# Side-chain replacements in a minibinder for an acyl-CoA-binding protein homolog

The target is an acyl-CoA-binding protein homolog from Phlebotominae.

Target sequence: MSLDEKFNEAAKTAREISDKVTKEEWMEVYALYKQATEGDNYRGRPSMGDIRGKALWQAWFNLIGMDQCEAKEKYITFVEQLCQVHRTNLN

Starting binder: SREEKRAELKKYIRLLADYFQGFEVPVWIAFDFLKDDFGDYFTDEEIKEIIKEELEANGVKYTDN

Modelled complex:
Amino acid sequence: MSLDEKFNEAAKTAREISDKVTKEEWMEVYALYKQATEGDNYRGRPSMGDIRGKALWQAWFNLIGMDQCEAKEKYITFVEQLCQVHRTNLN
Amino acid sequence: SREEKRAELKKYIRLLADYFQGFEVPVWIAFDFLKDDFGDYFTDEEIKEIIKEELEANGVKYTDN
């Protein structure tokens, strides 16, 4: 399968296990997905009062400089690891 | 009032929706961001239904879980 096909399959799997992961695990899935699909986070930093937006912004911002192909590979690997922890297989 | 709290809840969902653009989000994640502020006014199911309505209104795909 191509990298993009593997990435799309991992995204389907992430949706299937989304109710089993922790919020911290989900935040990493979110950040890698945004990096893989949109690249670096160049949005302005949210105000101090927007704690919810800041968490999402920061998770994505932490990946700045990671190219999109690398982000896709890391996303696939991380989703596979989550499946092993929370389910028995990815097939 | 409950009506004022509903409007406030919708406002916070719209702010989160900006970050969710292009991503399919589990409803429980959005709920987890919001539950502590609104649980005295709405049941868990009411909050989740409002989340789904607002995400749909803002073009954000979601998984109903």

All structures and binding changes described here are computational predictions, not experimental observations.

## 1. Ile29Leu

Ile29, in the binder's second helix, rests against the target's Trp26. Replacing it with leucine is predicted to be harmful. The mutant cannot be placed reliably on the target. Since the two side chains are isomers, the position of the branch may matter beside this indole ring.

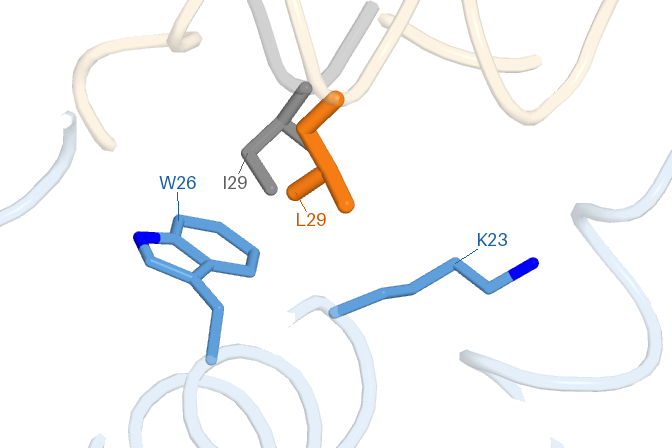
Ile29Leu, with the old side chain in gray, the new one in orange and the target's Lys23 and Trp26 in blue. Each close-up shows one of several predicted models, with close polar atoms joined by dashes; the discussion ignores those that don't recur across predictions.

## 2. Phe20Thr

Phe20, in the binder's first helix, lies against target Leu56. The threonine mutant is predicted to bind worse, and its position on the target is uncertain. A short, polar side chain probably cannot cover the hydrophobic surface that the ring does.

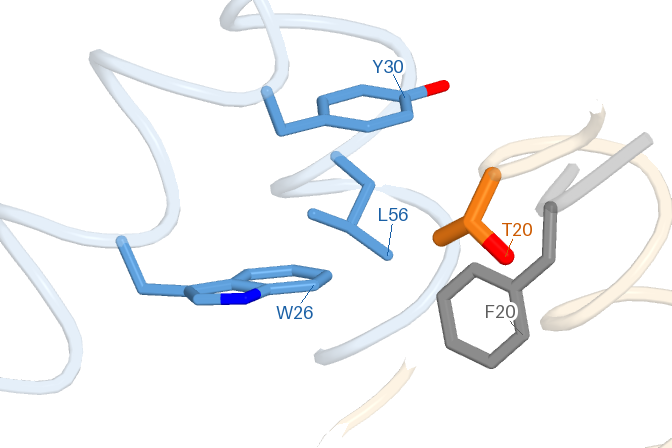
Phe20Thr with target Trp26, Tyr30 and Leu56.

## 3. Phe33Arg

In the second helix, binder Phe33 touches target Lys23, Arg52 and Leu56, and makes a backbone hydrogen bond to Arg52. Arginine here is predicted to destabilize the complex. No dependable binding arrangement emerges, perhaps because a positive charge now takes the ring's place between two basic residues.

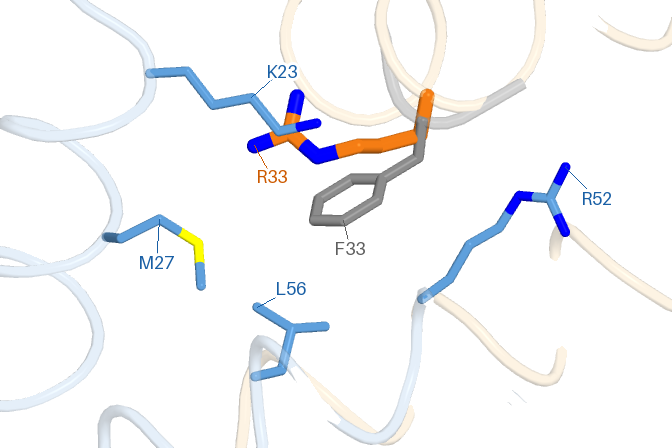
Phe33Arg, overlaid on the earlier design's pose, with target Lys23, Met27, Arg52 and Leu56.

## 4. Phe23Trp

Phe23, in the loop between those binder helices, meets the aromatic rings of target Trp26, Tyr30 and Tyr33. Enlarging it to tryptophan is predicted to be harmful. The mutant has no well-defined placement, suggesting that the indole is too bulky for this spot.

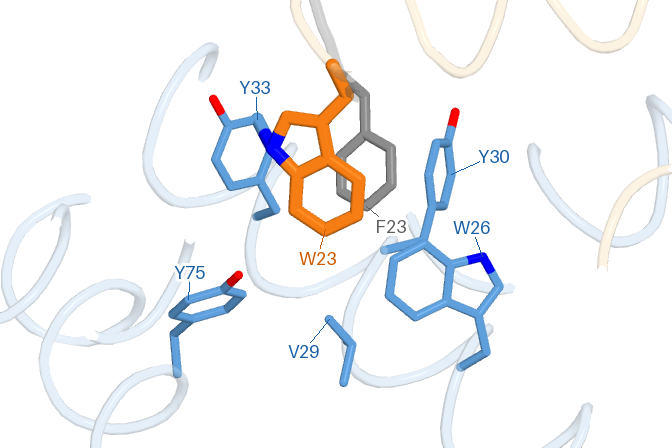
Phe23Trp with target Trp26, Val29, Tyr30, Tyr33 and Tyr75.

## 5. Tyr12Glu

Tyr12, in the binder's first helix, only grazes target Arg52. With glutamate in its place, the mutant is predicted to bind much better, and it becomes the working design.

Glu12 forms a salt bridge with Arg52, which likely outweighs its proximity to the like charge of target Asp50. Elsewhere, binder Trp28 and Ile29 gain contact with target Lys23, while Trp28 gives up its packing against target Ser18 and Asp19.

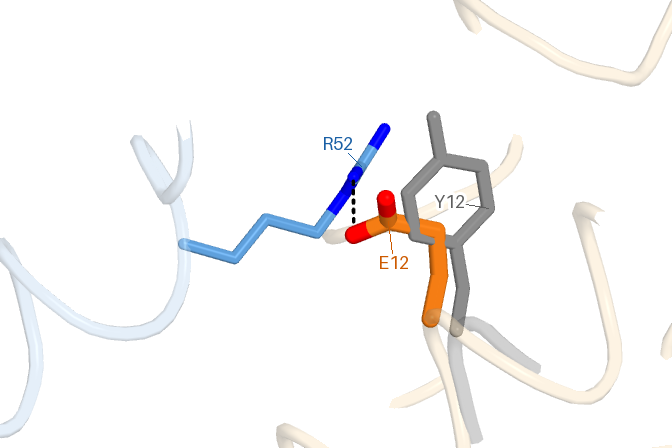
Tyr12Glu with target Arg52.

## 6. Phe23Leu and Glu24Asp

Binder Phe23 now contacts target Trp26, Val29, Tyr30 and Tyr33, and its loop neighbor Glu24 forms a salt bridge with target Arg15. Shortening both is predicted to destabilize the complex greatly.

Leu23 keeps only the tyrosines, and Asp24 touches Arg15 without the salt bridge. Binder Val25 also loses target Trp26, although binder Tyr19 and Phe33 pick up target Pro46 and Met27, respectively. Either the reduced cover of Trp26 or the broken ion pair could be responsible.

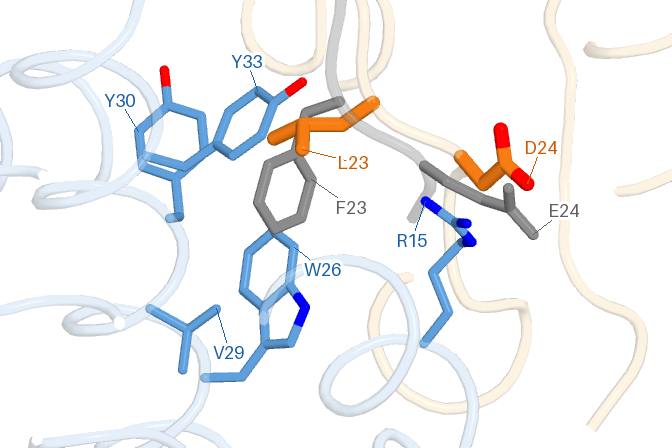
Phe23Leu and Glu24Asp with target Arg15, Trp26, Val29, Tyr30 and Tyr33.

## 7. Gln21Lys and Glu24Gln

In the binder's loop, Gln21 makes a backbone hydrogen bond to target Lys34, and Glu24 pairs with target Arg15. Together, the replacements are predicted to be harmful.

Lys21 lacks the hydrogen bond and only brushes target Lys34 and Glu38. Gln24 still lies against Arg15 but has no charge to pair with it. Both losses may contribute.

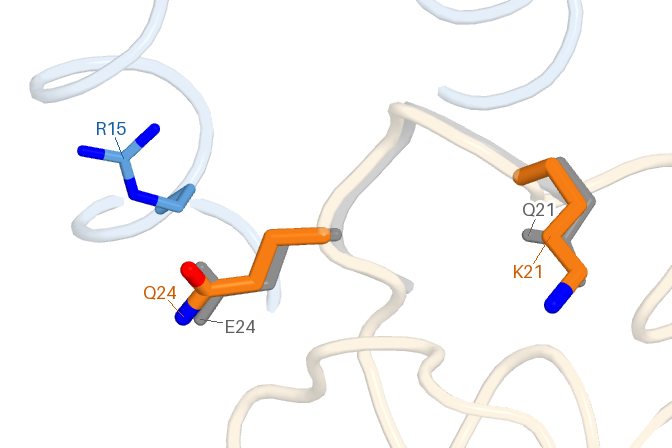
Gln21Lys and Glu24Gln with target Arg15.

## 8. Tyr19Val and Val25Ala

Tyr19, in the binder's first helix, contacts target Arg43, Gly53, Leu56 and Trp57, and makes a backbone hydrogen bond to target Tyr30. Val25, in the binder's loop, touches target Trp26. This mutant is predicted to bind far worse.

Val19 retains the hydrogen bond and touches Tyr30, Gly53 and Leu56, but falls short of Arg43 and Trp57. Ala25 makes no consistent contact. The smaller side chains probably bury too little surface.

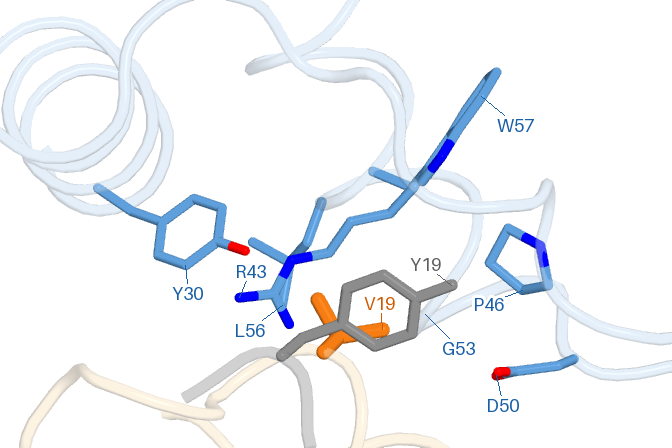
Tyr19Val with target Tyr30, Arg43, Pro46, Asp50, Gly53, Leu56 and Trp57.

## 9. Glu12Gln and Phe33Tyr

Binder Glu12 forms a salt bridge with target Arg52, while binder Phe33 sits against target Lys23, Arg52 and Leu56. The prediction is that these replacements strongly destabilize the complex.

Neutral Gln12 hardly reaches Arg52, and Tyr33 loses Leu56. Binder Val25 and Trp28 also lose their respective contacts with target Trp26 and Lys23. Removing the charge plausibly undoes the earlier gain, but the added hydroxyl may cost something too.

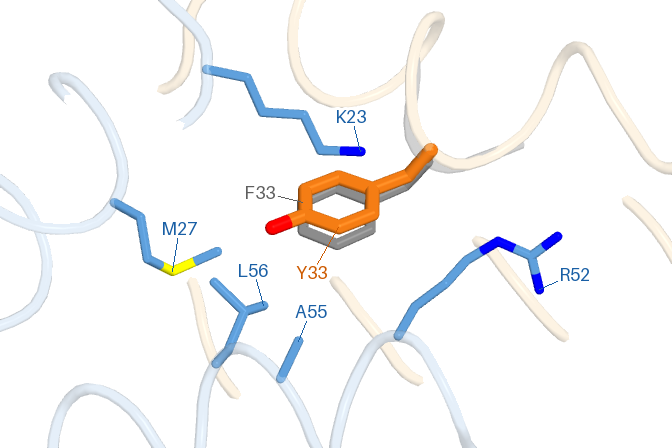
Phe33Tyr with target Lys23, Met27, Arg52, Ala55 and Leu56.

## 10. Leu15Met and Pro26Arg

Leu15, in the binder's first helix, has only marginal contact with target Asp50. Pro26, in the binder's loop, rests on target Ser18 and Trp26. The pair of replacements is predicted to be very harmful, and the mutant's placement is unresolved. Losing proline may loosen the loop and bring a positive charge near the target's Arg15, though the methionine's share is unknown.

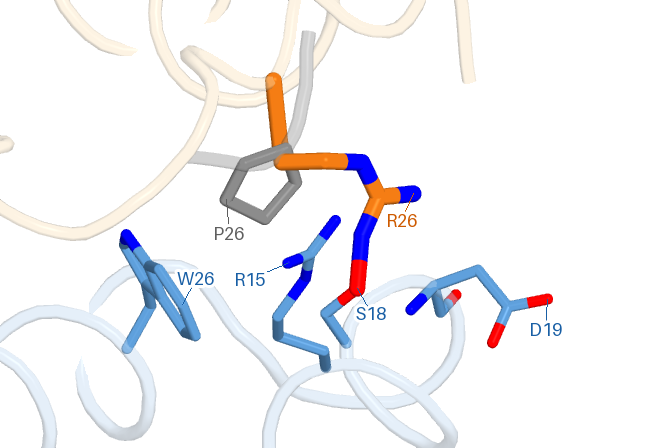
Pro26Arg with target Arg15, Ser18, Asp19 and Trp26.

## 11. Phe23Ile and Ile29Met

Binder Phe23 contacts target Trp26, Val29, Tyr30 and Tyr33, while binder Ile29 touches target Lys23 and Trp26. This mutant is predicted to bind worse.

Met29 keeps the same partners, but Ile23 retains only the tyrosines. Binder Val25 loses Trp26, and binder Asp32 no longer leans against Lys23. As in mutant 6, thinner coverage of Trp26 is a possible cause.

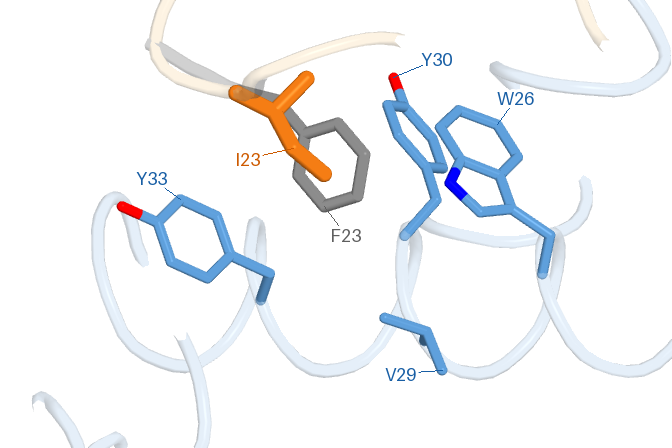
Phe23Ile with target Trp26, Val29, Tyr30 and Tyr33.

## 12. Leu15Arg and Asp40Glu

Binder Leu15 skims target Asp50, and Asp40, in the binder's second helix, has no persistent target contact. These replacements are predicted to stabilize the complex, and both enter the working design.

The binder's new Arg15 lies against Asp50 and forms a salt bridge with it, while Glu40 remains unengaged. The new ion pair is the likelier source of the gain, although neither replacement is tested alone.

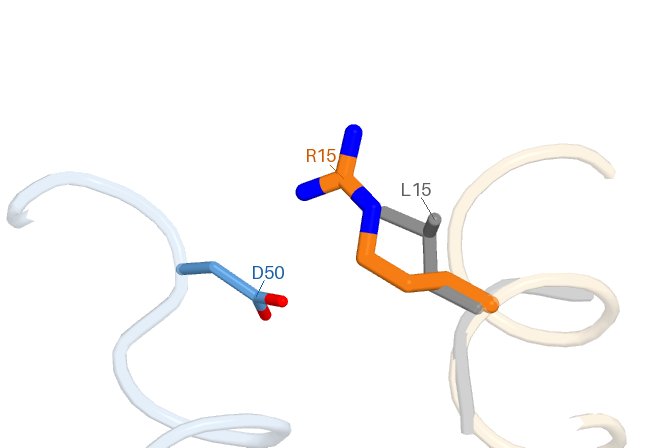
Leu15Arg with target Asp50.

## 13. Phe23Thr and Phe33Trp

Binder Phe23 touches target Trp26, Val29, Tyr30 and Tyr33, and binder Phe33 touches target Lys23, Arg52 and Leu56. Replacing both rings is predicted to be highly harmful. No reliable complex is obtained. Threonine brings a hydroxyl to a largely hydrophobic patch and tryptophan may crowd its site, so either could be at fault.

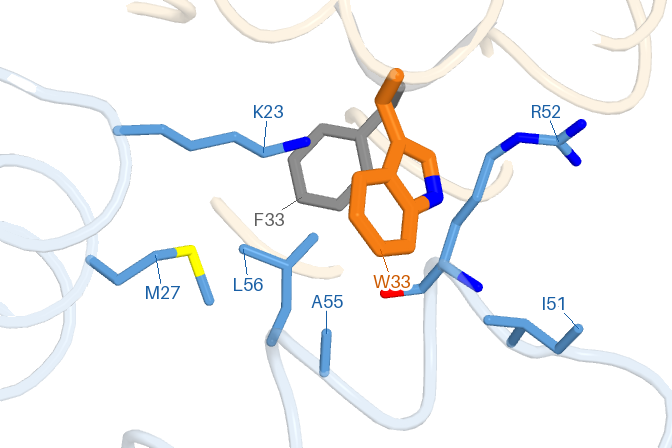
Phe33Trp, overlaid on the earlier design's pose, with target Lys23, Met27, Ile51, Arg52, Ala55 and Leu56.

## 14. Ile29Tyr

Binder Ile29 sits against target Lys23 and Trp26. A tyrosine here is predicted to destabilize the complex severely, and the mutant cannot be positioned with confidence. Taken with the leucine result, this suggests a snug site suited to isoleucine's compact, branched shape.

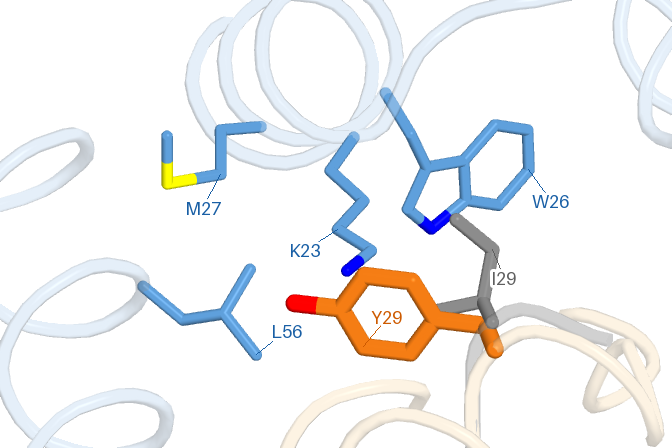
Ile29Tyr with target Lys23, Trp26, Met27 and Leu56.

## 15. Phe23Val and Val25Pro

In the binder's loop, Phe23 meets target Trp26, Val29, Tyr30 and Tyr33, and Val25 also touches Trp26. The double replacement is predicted to be helpful and is carried into the working design.

Val23 gives up Val29 but keeps all the aromatic partners, and Pro25 holds on to Trp26. Binder Phe33 gains target Met27 and Ala55. Binder Leu16 loses its packing against target Arg52, and binder Gln21 loses its hydrogen bond to target Lys34.

Unlike the Leu23 and Ile23 mutants, this one keeps both loop positions on Trp26. Proline may stiffen the loop in a shape that suits valine, but their effects cannot be separated.

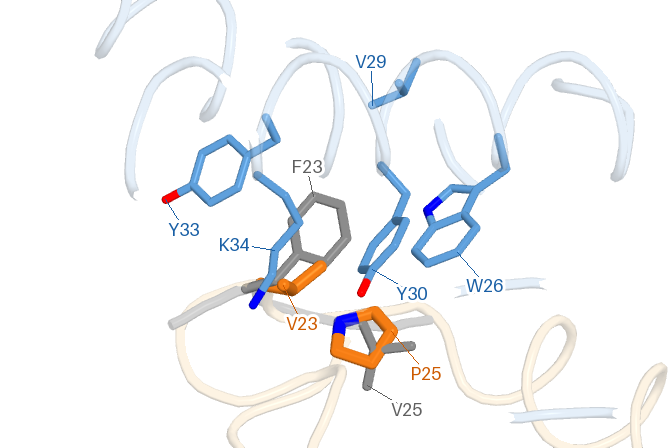
Phe23Val and Val25Pro with target Trp26, Val29, Tyr30, Tyr33 and Lys34.

## 16. Phe20Leu and Trp28Leu

Binder Phe20 now touches target Trp26 and Leu56. Trp28, in the binder's second helix, lies along target Val21, Thr22 and Lys23 and hydrogen-bonds to the backbone of target Ser18. With leucine at both positions, the mutant is predicted to bind much worse. Its placement is uncertain, plausibly because it loses both broad aromatic surfaces and the indole's hydrogen-bond donor.

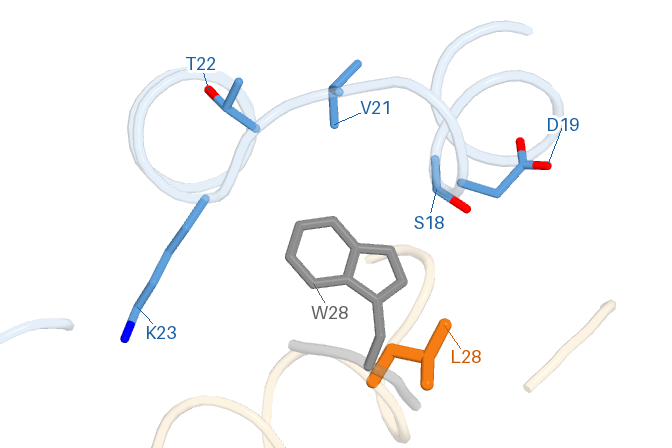
Trp28Leu, overlaid on the earlier design's pose, with target Ser18, Asp19, Val21, Thr22 and Lys23.

## 17. Leu16Lys and Ile29Met

Leu16, in the binder's first helix, lightly touches target Arg52 and Leu56, while binder Ile29 contacts target Lys23 and Trp26. This combination is predicted to be very harmful.

Lys16 only grazes target Asp50, Arg52 and Gly53, and Met29 adds target Met27. Arg52 trades its salt bridge with binder Glu12 for one with binder Asp36. Binder Tyr19 and Phe33 lose target Gly53 and Ala55, respectively. The lysine may disturb the charge pairing around Arg52, though methionine also features in the unfavorable mutant 11.

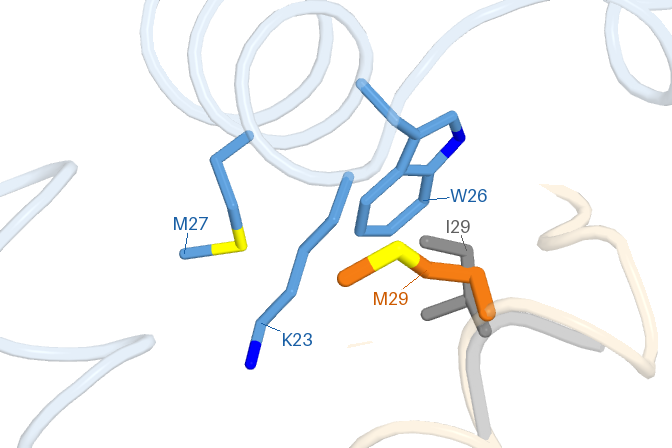
Ile29Met with target Lys23, Trp26 and Met27.

## 18. Phe20Val and Asn65Asp

Binder Phe20 lies against target Trp26 and Leu56. The binder's C-terminal Asn65 hydrogen-bonds to target Ser18 and touches target Asp19. A large destabilization of the complex is predicted.

Val20 makes only faint contact with target Trp26, Tyr30 and Leu56. Asp65 loses the hydrogen bond and scarcely meets Asp19. Binder Val23 also loses Trp26, and binder Phe33 loses target Ala55. Both an underfilled hydrophobic site and repulsion between the aspartates are plausible causes.

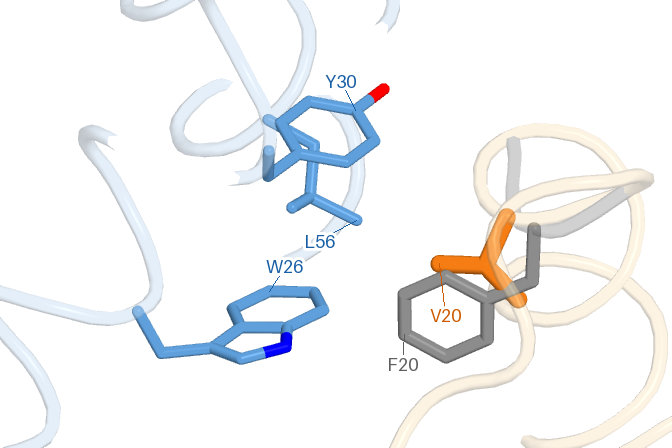
Phe20Val with target Trp26, Tyr30 and Leu56.

## 19. Glu24Phe and Asp32Asn

Binder Glu24 forms a salt bridge with target Arg15, and Asp32, in the binder's second helix, forms one with target Lys23. The mutant is predicted to bind far worse and has no trustworthy placement. Neither new side chain is charged, so the loss of both ion pairs is a likely reason.

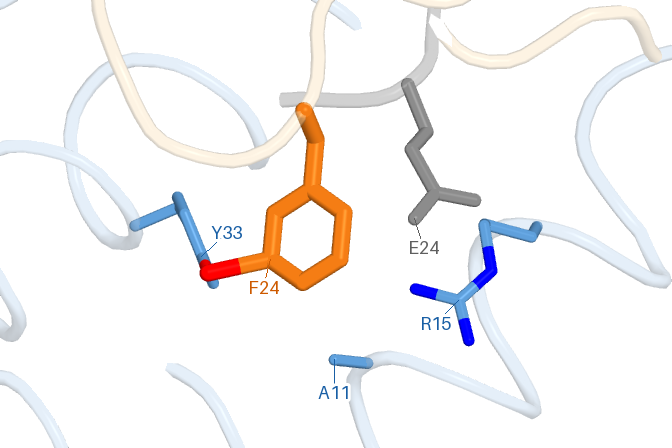
Glu24Phe with target Ala11, Arg15 and Tyr33.

## What the predictions favor

The best design overall is mutant 15, which carries Tyr12Glu, Leu15Arg, Phe23Val, Val25Pro and Asp40Glu. It is predicted to bind much better than the starting binder, with a confidently modelled interface.

Final binder: SREEKRAELKKEIRRLADYFQGVEPPVWIAFDFLKDDFGEYFTDEEIKEIIKEELEANGVKYTDN

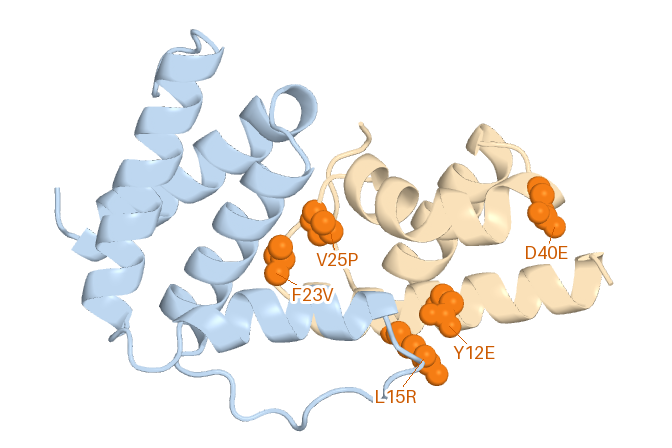
The whole final complex, with the target in pale blue, the binder in pale orange and side chains that differ from the start as orange spheres.

The predictions favor close hydrophobic coverage of the target's Trp26, Tyr30, Tyr33 and Leu56. On the binder, single replacements support keeping Phe20, Ile29 and Phe33. Paired replacements suggest keeping the large rings of Tyr19 and Trp28, along with Pro26. The loop does best with Val23 and Pro25 together, both touching target Trp26.

Around this core, the predictions favor complementary charges. Binder Glu12 and Asp37 pair with target Arg52, binder Arg15 with target Asp50, binder Glu24 with target Arg15, and binder Asp32 with target Lys23. The clearest predicted gain comes from turning a marginal contact at position 12 into a salt bridge.

The replacements to avoid on the binder are smaller side chains at 19, 20 and 28, extra bulk at 23, 29 and 33, and a positive charge at 33. Neutralizing the acids at 12, 24 or 32, or shortening Glu24, also looks unfavorable. Much of this evidence comes from paired replacements, so it is firmer for the combinations than for each residue alone.